# Tuning an antibody against a DUF1905 domain

The starting design is an antibody Fv that meets its target, a DUF1905 domain-containing protein from the Terrabacteria group, almost entirely through the heavy chain. Structures and outcomes here are computed rather than measured, so every shift in binding reflects a model's assessment of the interface.

Target sequence: MTGDALEVTGEVWYWRGPAPYHFVTVPMPQAEEIREIAAEVTYGWGMIPVSGRLGATEFTTSLWPKDGGYVVPLKDAVRRAEQIDLDDTVTVHLTIAPRDR

Starting design: VH: QVQLVESGPALVKPTQTLTLTCSFSGFSLSFSPEAISWIRQPPGKALEWLALISFLDRKTYSSSLKTRLTISKDTSKSQVVLTMTNMDPVDTATYYCARAIYDLELDTFRFDLWGRGTLVTVSS VL: QPVLTQPPSASGTPGQRVTISCSGSSSNIGAYVDSWYQQVPGTAPKLLIYGDNNRPSGVPDRFSGSKSATSASLAISGLQSEDEADYYCAALDRSLGDIIVFGGGTKLTVL

Predicted complex (target, then binder):
């Protein structure tokens, strides 16, 4: 049983900024839930540390704040392992994983 | 065209508070992975990181100077402001603002854009 | 004492390969990828290398970086007179959260 993972479904989109990357947007209802606890779990740059699973691939990353919500970065290794391309619809299972170390 | 420009006083007296402004254009802090940072360099000496502010007003400060520093942003003016209290002649330095980019693949940062710097002399 | 330690100086002749070290700890270079900056006297620093060996546009491929355990290294092959500058490494340090640390800098002289 996967427990209480937050489930995010969305289309993969691409951001061509100074550091280009692929993302999936967290839907607003879930983003509002994350925002309510953000101050307790974020460090540094305003990101929310998570552990995640996409298909059969487990990974760690951080949610990035955007437009009042959050986005899920999809690292290259995860996308290659699951053969994820731009505009695909994916479902990502996330758990907030505070990064106190 | 992306640009950072530092502005502030060239001369400050000991014990006064320094206020520096970094004006930026060609980008916005409305989407992280970007931040503005202040770095200083005393004449003939090494770079010393001072502070950083990210898109959600997350702030980090040099541990040795944190009681003297305040960083803030005004997104409507595209400015980041650094305030440093109780200035002393040893604080004489060129002060730079720089854009920090967080690289998601590497889980770390780089300073990809620097202003030209502004010299602040602290003298009575 | 700087958290990241660099030799204060280095030298070489044109055409030689020079390396500059940056020694850190498990909380910075051991945990995070570093970046390198070149500062020509009288100018602002500029990004030279980030990650293992990523170069921004305009940085020649004779500049390269590497990392082993808690140390990083900048290598300059085919040394040229215009490479005479100060070189700084930088990294995150997680021992006090997301603070940023610079090395003490290395003055490279081209003989």
């Amino acid at each position: 049983m996967t427990g209480d993972a937050l489930e995010v479904t969305g289309e993969v989109w691409y951001w061509r900024g100074p550091a280009p990357y692929h993302f999936v947007t967290v839907p607003m209802p879930q983003a509002e839930e994350i925002r309510e606890i953000a101050a307790e779990v974020t460090y540094g740059w305003g990101m929310i540390p998570v552990s995640g699973r996409l298909g059969a691939t487990e990974f760690t990353t951080s949610l990035w704040p955007k437009d009042g919500g959050y986005v899920v970065p999809l690292k290259d290794a995860v996308r290659r392992a699951e053969q994820i391309d731009l505009d695909d619809t994916v479902t990502v299972h996330l758990t907030i994983a505070p990064r106190d170390r | 065209q992306v640009q950072l420009v530092e502005s502030g006083p060239a001369l400050v007296k000991p014990t006064q508070t320094l206020t520096l402004t970094c004006s930026f254009s060609g980008f916005s802090l409305s989407f992280s992975p970007e931040a503005i940072s202040w770095i200083r360099q005393p004449p003939g000496k090494a770079l010393e990181w001072l502070a950083l502010i990210s898109f959600l007003d997350r702030k980090t400060y040099s541990s040795s100077l944190k009681t003297r520093l305040t960083i803030s942003k005004d997104t409507s003016k595209s400015q980041v402001v650094l305030t440093m209290t109780n200035m002393d002649p040893v604080d004489t330095a060129t002060y730079y603002c720089a854009r920090a980019i967080y690289d998601l693949e590497l889980d770390t940062f780089r300073f990809d854009l620097w202003g030209r710097g502004t010299l602040v002399t602290v003298s009575s | 004492q700087p958290v990241l330690t660099q030799p204060p100086s280095a030298s070489g002749t044109p055409g030689q390969r020079v390396t500059i070290s940056c020694s850190g700890s498990s909380s910075n270079i051991g945990a995070y990828v570093d970046s390198w900056y070149q500062q020509v006297p009288g100018t602002a620093p500029k990004l030279l290398i980030y990650g293992d060996n990523n170069r921004p546009s305009g940085v020649p491929d004779r500049f390269s970086g590497s990392k082993s355990a808690t140390s990083a290294s900048l290598a300059i092959s085919g040394l040229q007179s215009e490479d005479e500058a100060d070189y700084y490494c930088a990294a995150l340090d997680r021992s006090l959260g997301d603070i940023i640390v610079f090395g003490g800098g290395t003055k490279l002289t081209v003989l």

Residues are numbered sequentially along each chain. The target's Trp45 projects from a loop into a pocket lined by heavy-chain Ala35, Leu52, Ser54, Ala100, Tyr102 and Phe109. Nearby, CDR-H1 and CDR-H3 cover an aromatic patch formed by the target's Trp15, Tyr21, Phe23 and Trp64. Heavy-chain Asp107 makes a salt bridge with target Lys75, and light-chain Asp98 hydrogen-bonds to the backbone of target Gly44.

Each candidate is built from, and compared with, the best design so far, called the template.

## Heavy-chain Leu52Trp

The Leu52Trp variant is predicted to bind about as well as the template. Leucine and tryptophan both rest against the target's Trp45 in this CDR-H2 position, and the larger side chain finds no new partner. Leucine stays.

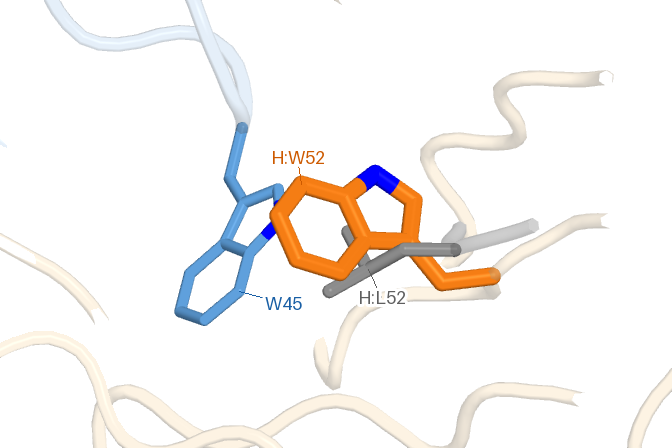
Heavy-chain Leu52Trp beside target Trp45, with the old side chain in gray, the new one in orange and the target's residues in blue. Throughout, dashed lines are the polar contacts of just the one model drawn; the description keeps to bonds found in a majority of the models.

## Heavy-chain Tyr102Trp

Per the model, Tyr102Trp probably gives a large boost in affinity. The CDR-H3 tyrosine touches the target's Trp45, Met47 and Trp64; tryptophan keeps those contacts and reaches Tyr43 too. Its broader ring plausibly covers this hydrophobic surface more fully. This candidate becomes the template.

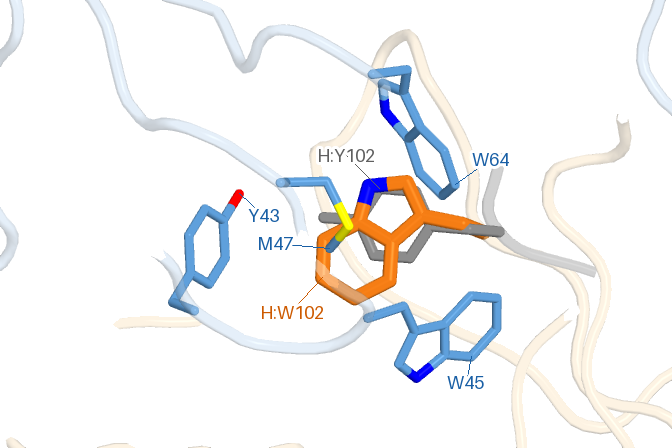
Heavy-chain Tyr102Trp with target Tyr43, Trp45, Met47 and Trp64.

## Heavy-chain Arg58Met

Incorporating Arg58Met is predicted to reduce affinity. In CDR-H2, arginine hydrogen-bonds to the target's Thr42 and lies along Trp45 and Gly46. Methionine, which cannot donate that bond, retains only Trp45, and the heavy-chain Asp107 salt bridge also disappears. New CDR-H1 contacts with target Trp64 apparently fail to compensate, so arginine stays.

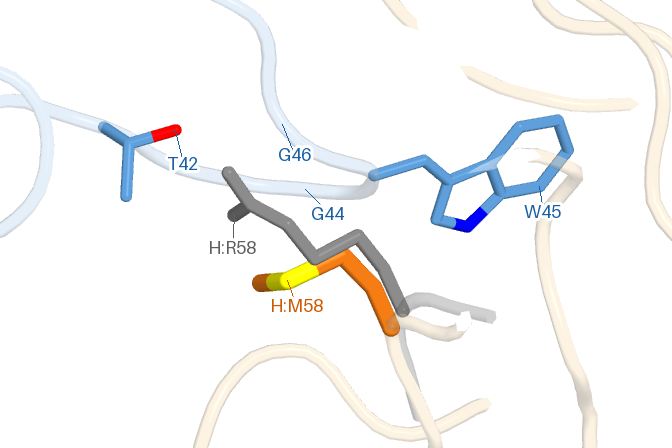
Heavy-chain Arg58Met with target Thr42, Gly44, Trp45 and Gly46.

## Heavy-chain Phe31Trp

In the model, Phe31Trp makes the binder stickier toward the target. The template's CDR-H1 phenylalanine touches target Trp15 and Lys66. Tryptophan adds Phe23 and a hydrogen bond to the backbone of Pro65. An aromatic ring that also carries an NH donor seems well suited to this spot, and the change is carried forward.

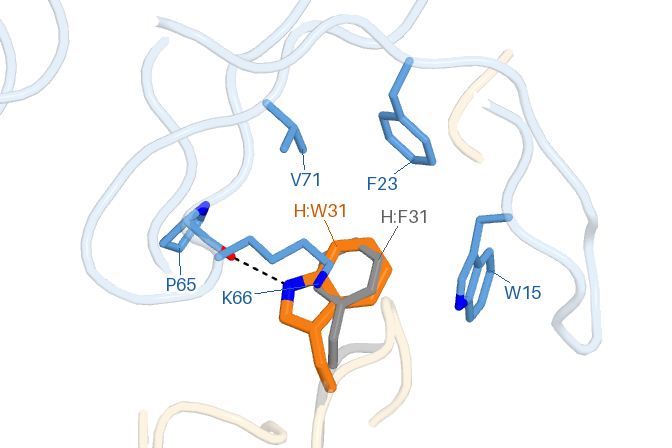
Heavy-chain Phe31Trp with target Trp15, Phe23, Pro65, Lys66 and Val71.

## Heavy-chain Leu52Ile/Leu56Phe/Trp102Arg/Asp107Phe

This variant is expected to bind far less avidly than the template, and its pose shifts. Ile52 still meets the target's Trp45, and Phe56 adds Trp64 to its Pro65 contact. But Arg102 loses target Tyr43 and Trp64, while Phe107 trades the Lys75 salt bridge for contacts with Tyr43, Pro49, Thr60 and Ala97. Both CDR-H3 changes are plausible culprits, though neither can be singled out. The template stands.

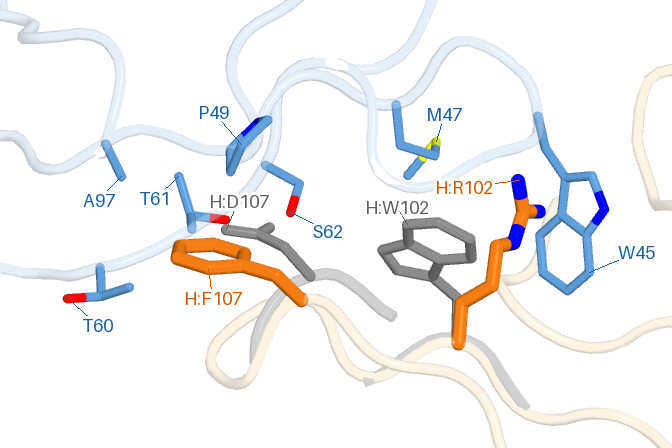
Heavy-chain Asp107Phe and Trp102Arg near target Trp45, Met47, Pro49, Thr60, Thr61, Ser62 and Ala97, with the old binder laid onto the new pose.

## Heavy-chain Trp31Leu/Ser32Gly/Pro33Val/Asp107Ser

The model suggests that these changes sharply lower affinity. In the template, heavy-chain residues 31 to 33 all lean on target Trp15, and Asp107 pairs with Lys75. The candidate cannot be placed reliably, so its contacts are unknown. It gives up a large ring, probably loosens CDR-H1 and removes a charge, any of which could matter. None of the changes is kept.

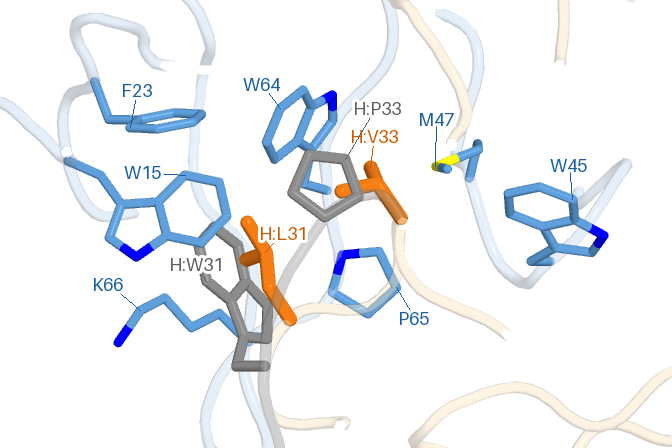
Heavy-chain Trp31Leu and Pro33Val with target Trp15, Phe23, Trp45, Met47, Trp64, Pro65 and Lys66.

## Heavy-chain Ser32Trp/Ile101Phe/Glu105Trp/Phe109Ile

Incorporating this set is expected to reduce affinity greatly. Position 32 moves from the target's Trp15 to Phe23 and Trp64, while Phe101 and Ile109 keep their predecessors' partners, Pro18 and Trp45. Trp105 lies along target Tyr21, Pro73, Leu74 and Lys75 but lacks glutamate's hydrogen bonds. Heavy-chain Trp31 loses its backbone hydrogen bond and Asp107 its salt bridge. Together, the changes seem to sacrifice polar anchors for bulk, and the template is retained.

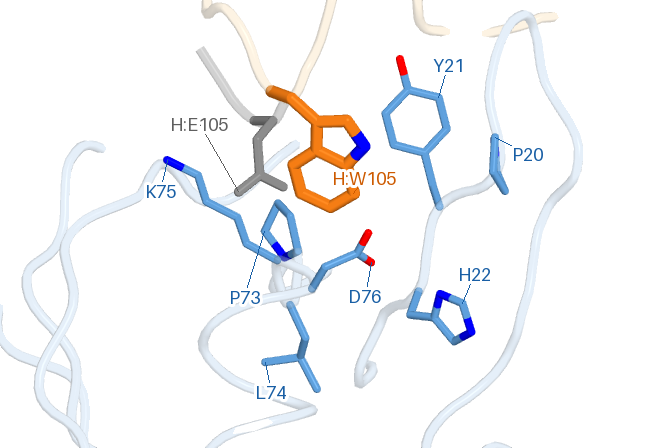
Heavy-chain Glu105Trp with target Pro20, Tyr21, His22, Pro73, Leu74, Lys75 and Asp76.

## Heavy-chain Ser32Phe

As modelled, Ser32Phe leaves the binder much less sticky. Serine touches only the target's Trp15, whereas phenylalanine also reaches Pro18 and Ala19. However, heavy-chain Pro33 leaves Trp15, and light-chain Asp98 loses its bond to target Gly44. The ring may fit awkwardly next to heavy-chain Trp31, though the contacts do not establish that. Serine stays.

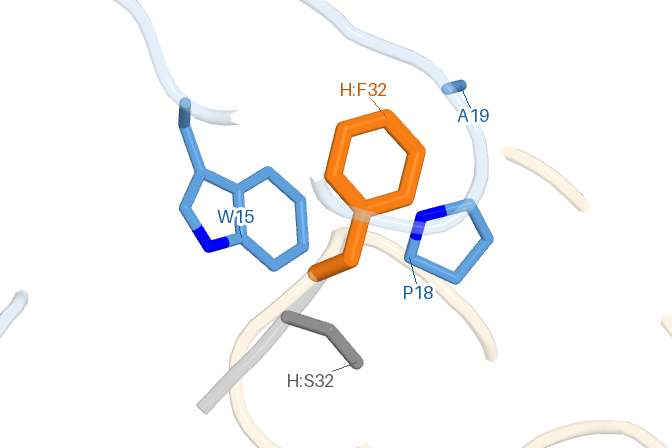
Heavy-chain Ser32Phe with target Trp15, Pro18 and Ala19.

## Heavy-chain Glu105Pro

The Glu105Pro variant is predicted to bind far more weakly than the template. Despite lying near the like charge of target Asp76, this CDR-H3 glutamate hydrogen-bonds to that residue's backbone and to Tyr21. Proline merely touches Tyr21, and heavy-chain Asp107 loses its salt bridge. Those polar links appear to be worth more than relief from the repulsion, so glutamate remains.

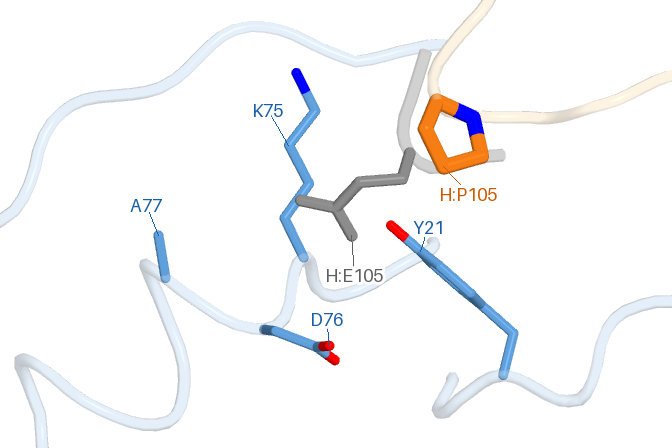
Heavy-chain Glu105Pro with target Tyr21, Lys75, Asp76 and Ala77.

## Heavy-chain Ile101Val

According to the model, Ile101Val probably lowers affinity. Isoleucine reaches from CDR-H3 to the target's Pro18. Valine, one carbon smaller, loses that contact and only grazes Trp45, suggesting that the position needs enough length to meet the proline ring. Isoleucine is kept.

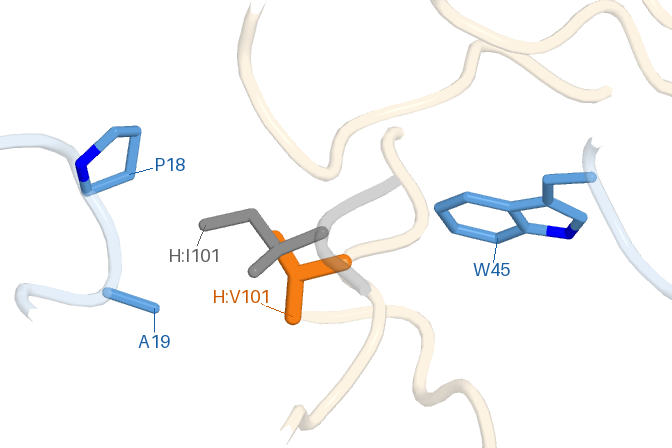
Heavy-chain Ile101Val with target Pro18, Ala19 and Trp45.

## Heavy-chain Ala35Asn

Introducing Ala35Asn is predicted to cost affinity. Both side chains touch the target's Trp45, and heavy-chain Ser54 even gains a hydrogen bond to its backbone. The contacts alone do not explain the drop, but a larger, polar amide may be uncomfortable in this largely hydrophobic pocket. Alanine stays.

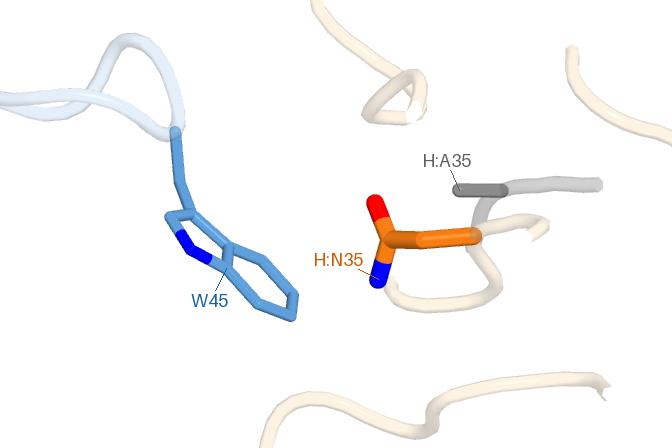
Heavy-chain Ala35Asn beside target Trp45.

## Heavy-chain Ala35Leu

With Ala35Leu, the modelled binder becomes far less sticky. Leucine still contacts the target's Trp45, but heavy-chain Ala100 no longer does. Since polar and hydrophobic replacements both fare worse than alanine, size is the likely problem: extra bulk may keep Trp45 from settling into its pocket. The template is unchanged.

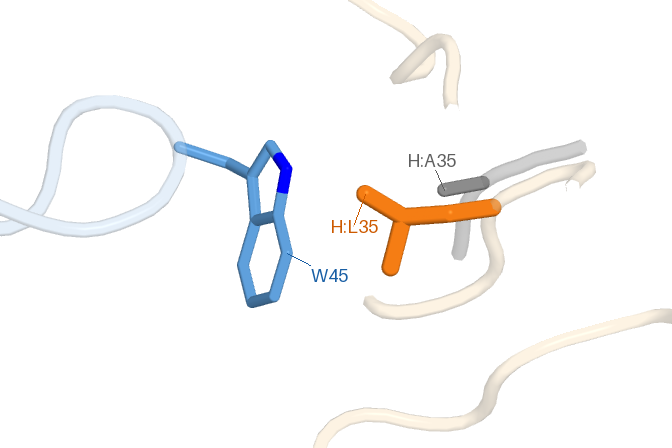
Heavy-chain Ala35Leu beside target Trp45.

## Heavy-chain Arg58Leu

The Arg58Leu variant is expected to bind much less avidly than the template. Arginine, which in this template hydrogen-bonds to the backbone of target Gly44, gives way to a side chain that only touches Trp45. Heavy-chain Asp107 also leaves target Lys75 for Tyr43 and Arg99. As with methionine, hydrophobic contact seems a poor substitute for a long donor, and arginine is retained.

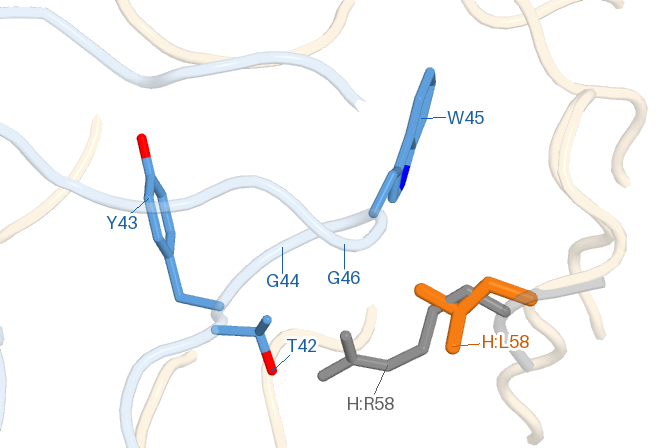
Heavy-chain Arg58Leu with target Thr42, Tyr43, Gly44, Trp45 and Gly46.

## Heavy-chain Leu52Ile

On its own, Leu52Ile probably weakens binding, per the model. Both isomers touch the target's Trp45, so the contacts offer no explanation. Because the larger tryptophan is tolerated here, isoleucine's branching close to the backbone is a likelier cause than its size. Leucine stays.

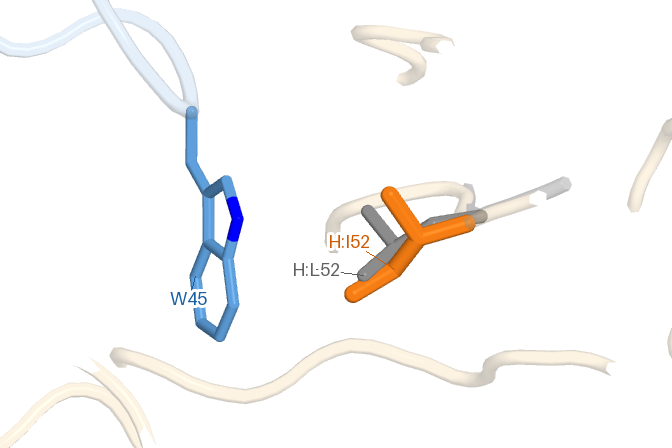
Heavy-chain Leu52Ile beside target Trp45.

## Heavy-chain Leu56Asp

Incorporating Leu56Asp is predicted to reduce affinity. Either side chain meets the target's Pro65 from CDR-H2, but a short, charged aspartate is presumably a poorer partner for that nonpolar ring. A new salt bridge between light-chain Asp98 and target Arg99 does not appear to make up the difference. The change is dropped.

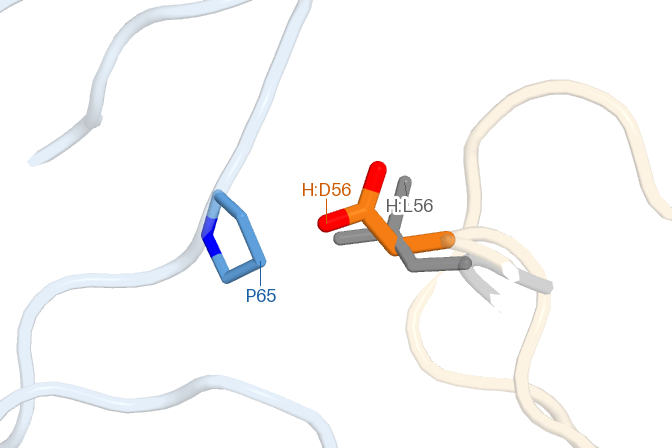
Heavy-chain Leu56Asp beside target Pro65.

## Heavy-chain Asp107Val

In the prediction, Asp107Val renders the binder far less sticky. Valine cannot reproduce aspartate's salt bridge with the target's Lys75, and the model finds no dependable placement for the candidate. With just one residue altered, this is the clearest sign that the aspartate helps anchor CDR-H3. It stays.

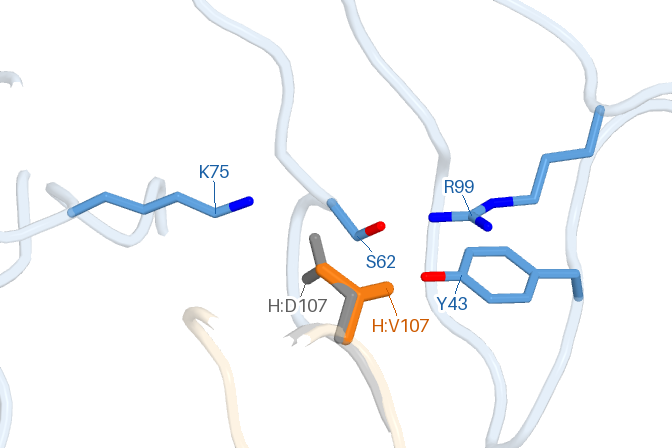
Heavy-chain Asp107Val near target Tyr43, Ser62, Lys75 and Arg99, with the variant laid onto the earlier design's pose.

## Heavy-chain Trp31Tyr/Ser32Phe/Leu56Glu/Leu104Phe

This variant is predicted to bind more avidly than the template. CDR-H1 rearranges: Tyr31 turns to the target's Pro18, and Phe32 takes over much of the surface Trp31 covered, touching target Trp15, Phe23, Trp64, Lys66 and Val71. Glu56 keeps the contact with target Pro65. In CDR-H3, Phe104 retains leucine's partners, target Tyr21, Phe23, Trp64 and Pro73, and adds Ala19.

Ser32Phe alone fares badly, so its effect appears to depend on the surrounding residues. This candidate cannot show which change deserves the credit, and all four enter the template.

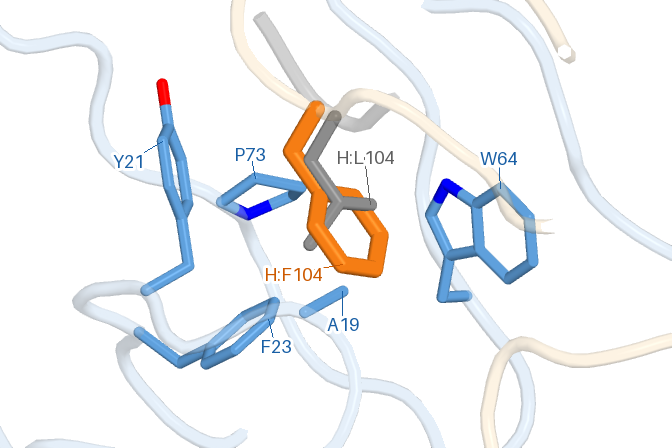
Heavy-chain Leu104Phe with target Ala19, Tyr21, Phe23, Trp64 and Pro73.

## Heavy-chain Phe104Leu

Per the model, Phe104Leu probably causes a steep fall in affinity. The restored leucine touches the target's Tyr21, Phe23 and Trp64 but misses Ala19 and Pro73. Heavy-chain Ile101 also loses target Ala19, and the Asp107 salt bridge breaks. This reversal isolates Phe104 as important in the current template, plausibly because its ring fills the aromatic patch and steadies CDR-H3. Phenylalanine stays.

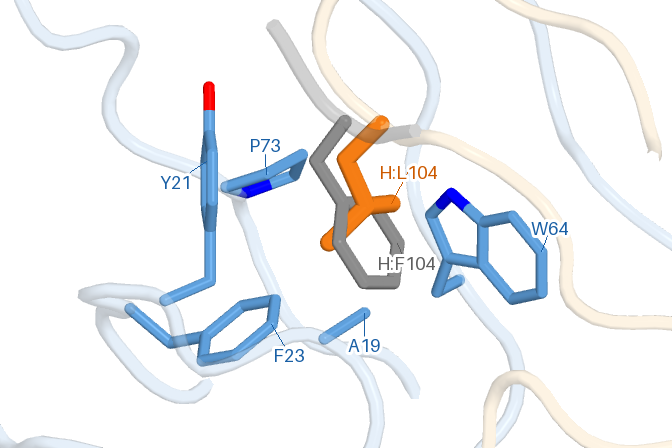
Heavy-chain Phe104Leu with target Ala19, Tyr21, Phe23, Trp64 and Pro73.

## The resulting design

The best design overall carries heavy-chain Phe31Tyr/Ser32Phe/Leu56Glu/Tyr102Trp/Leu104Phe. It is predicted to bind far better than the starting design, and its interface is modelled with confidence.

Final design: VH: QVQLVESGPALVKPTQTLTLTCSFSGFSLSYFPEAISWIRQPPGKALEWLALISFEDRKTYSSSLKTRLTISKDTSKSQVVLTMTNMDPVDTATYYCARAIWDFELDTFRFDLWGRGTLVTVSS VL: QPVLTQPPSASGTPGQRVTISCSGSSSNIGAYVDSWYQQVPGTAPKLLIYGDNNRPSGVPDRFSGSKSATSASLAISGLQSEDEADYYCAALDRSLGDIIVFGGGTKLTVL

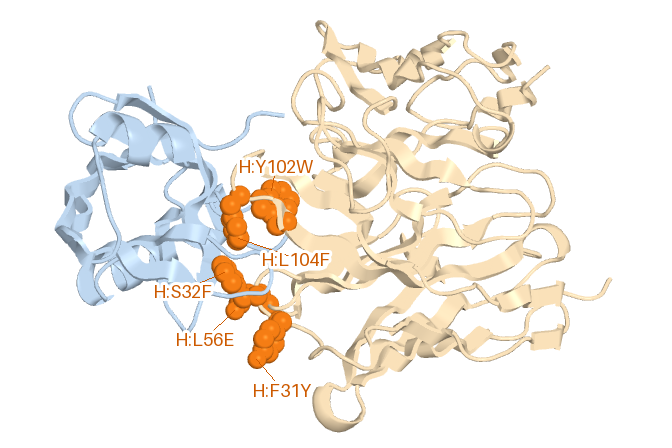
The whole final complex, with the target in pale blue, the binder in pale orange and the side chains that differ from the start as orange spheres.

## What this target wants from a binder

The predictions favor large aromatic rings on the target's hydrophobic face: heavy-chain Trp102 against target Trp45, Met47 and Trp64, and heavy-chain Phe104 against target Tyr21, Phe23 and their neighbors. They also favor a CDR-H1 ring over target Trp15 and Phe23, supplied either by Trp31 or, alongside the other final changes, by Phe32. Heavy-chain Ile101 provides the reach to target Pro18.

Around the target's Trp45, the preference is for room and shape. Heavy-chain position 35 does best as a small alanine, and position 52 accepts leucine or tryptophan more readily than isoleucine.

At the edges, the predictions favor keeping heavy-chain Asp107 paired with target Lys75, heavy-chain Glu105 bonded to target Tyr21 and the Asp76 backbone, and heavy-chain Arg58 beside the Trp45 loop, although its hydrogen bond is absent from the final model. Heavy-chain Glu56 is never tested alone, so its value is unknown.

The moves to avoid, by these predictions, are crowding position 35, shortening position 101, putting aspartate at 56, adding a ring at 32 beside Trp31 with no other adjustment, and replacing the charged residues at 58, 105 or 107 with hydrophobic ones.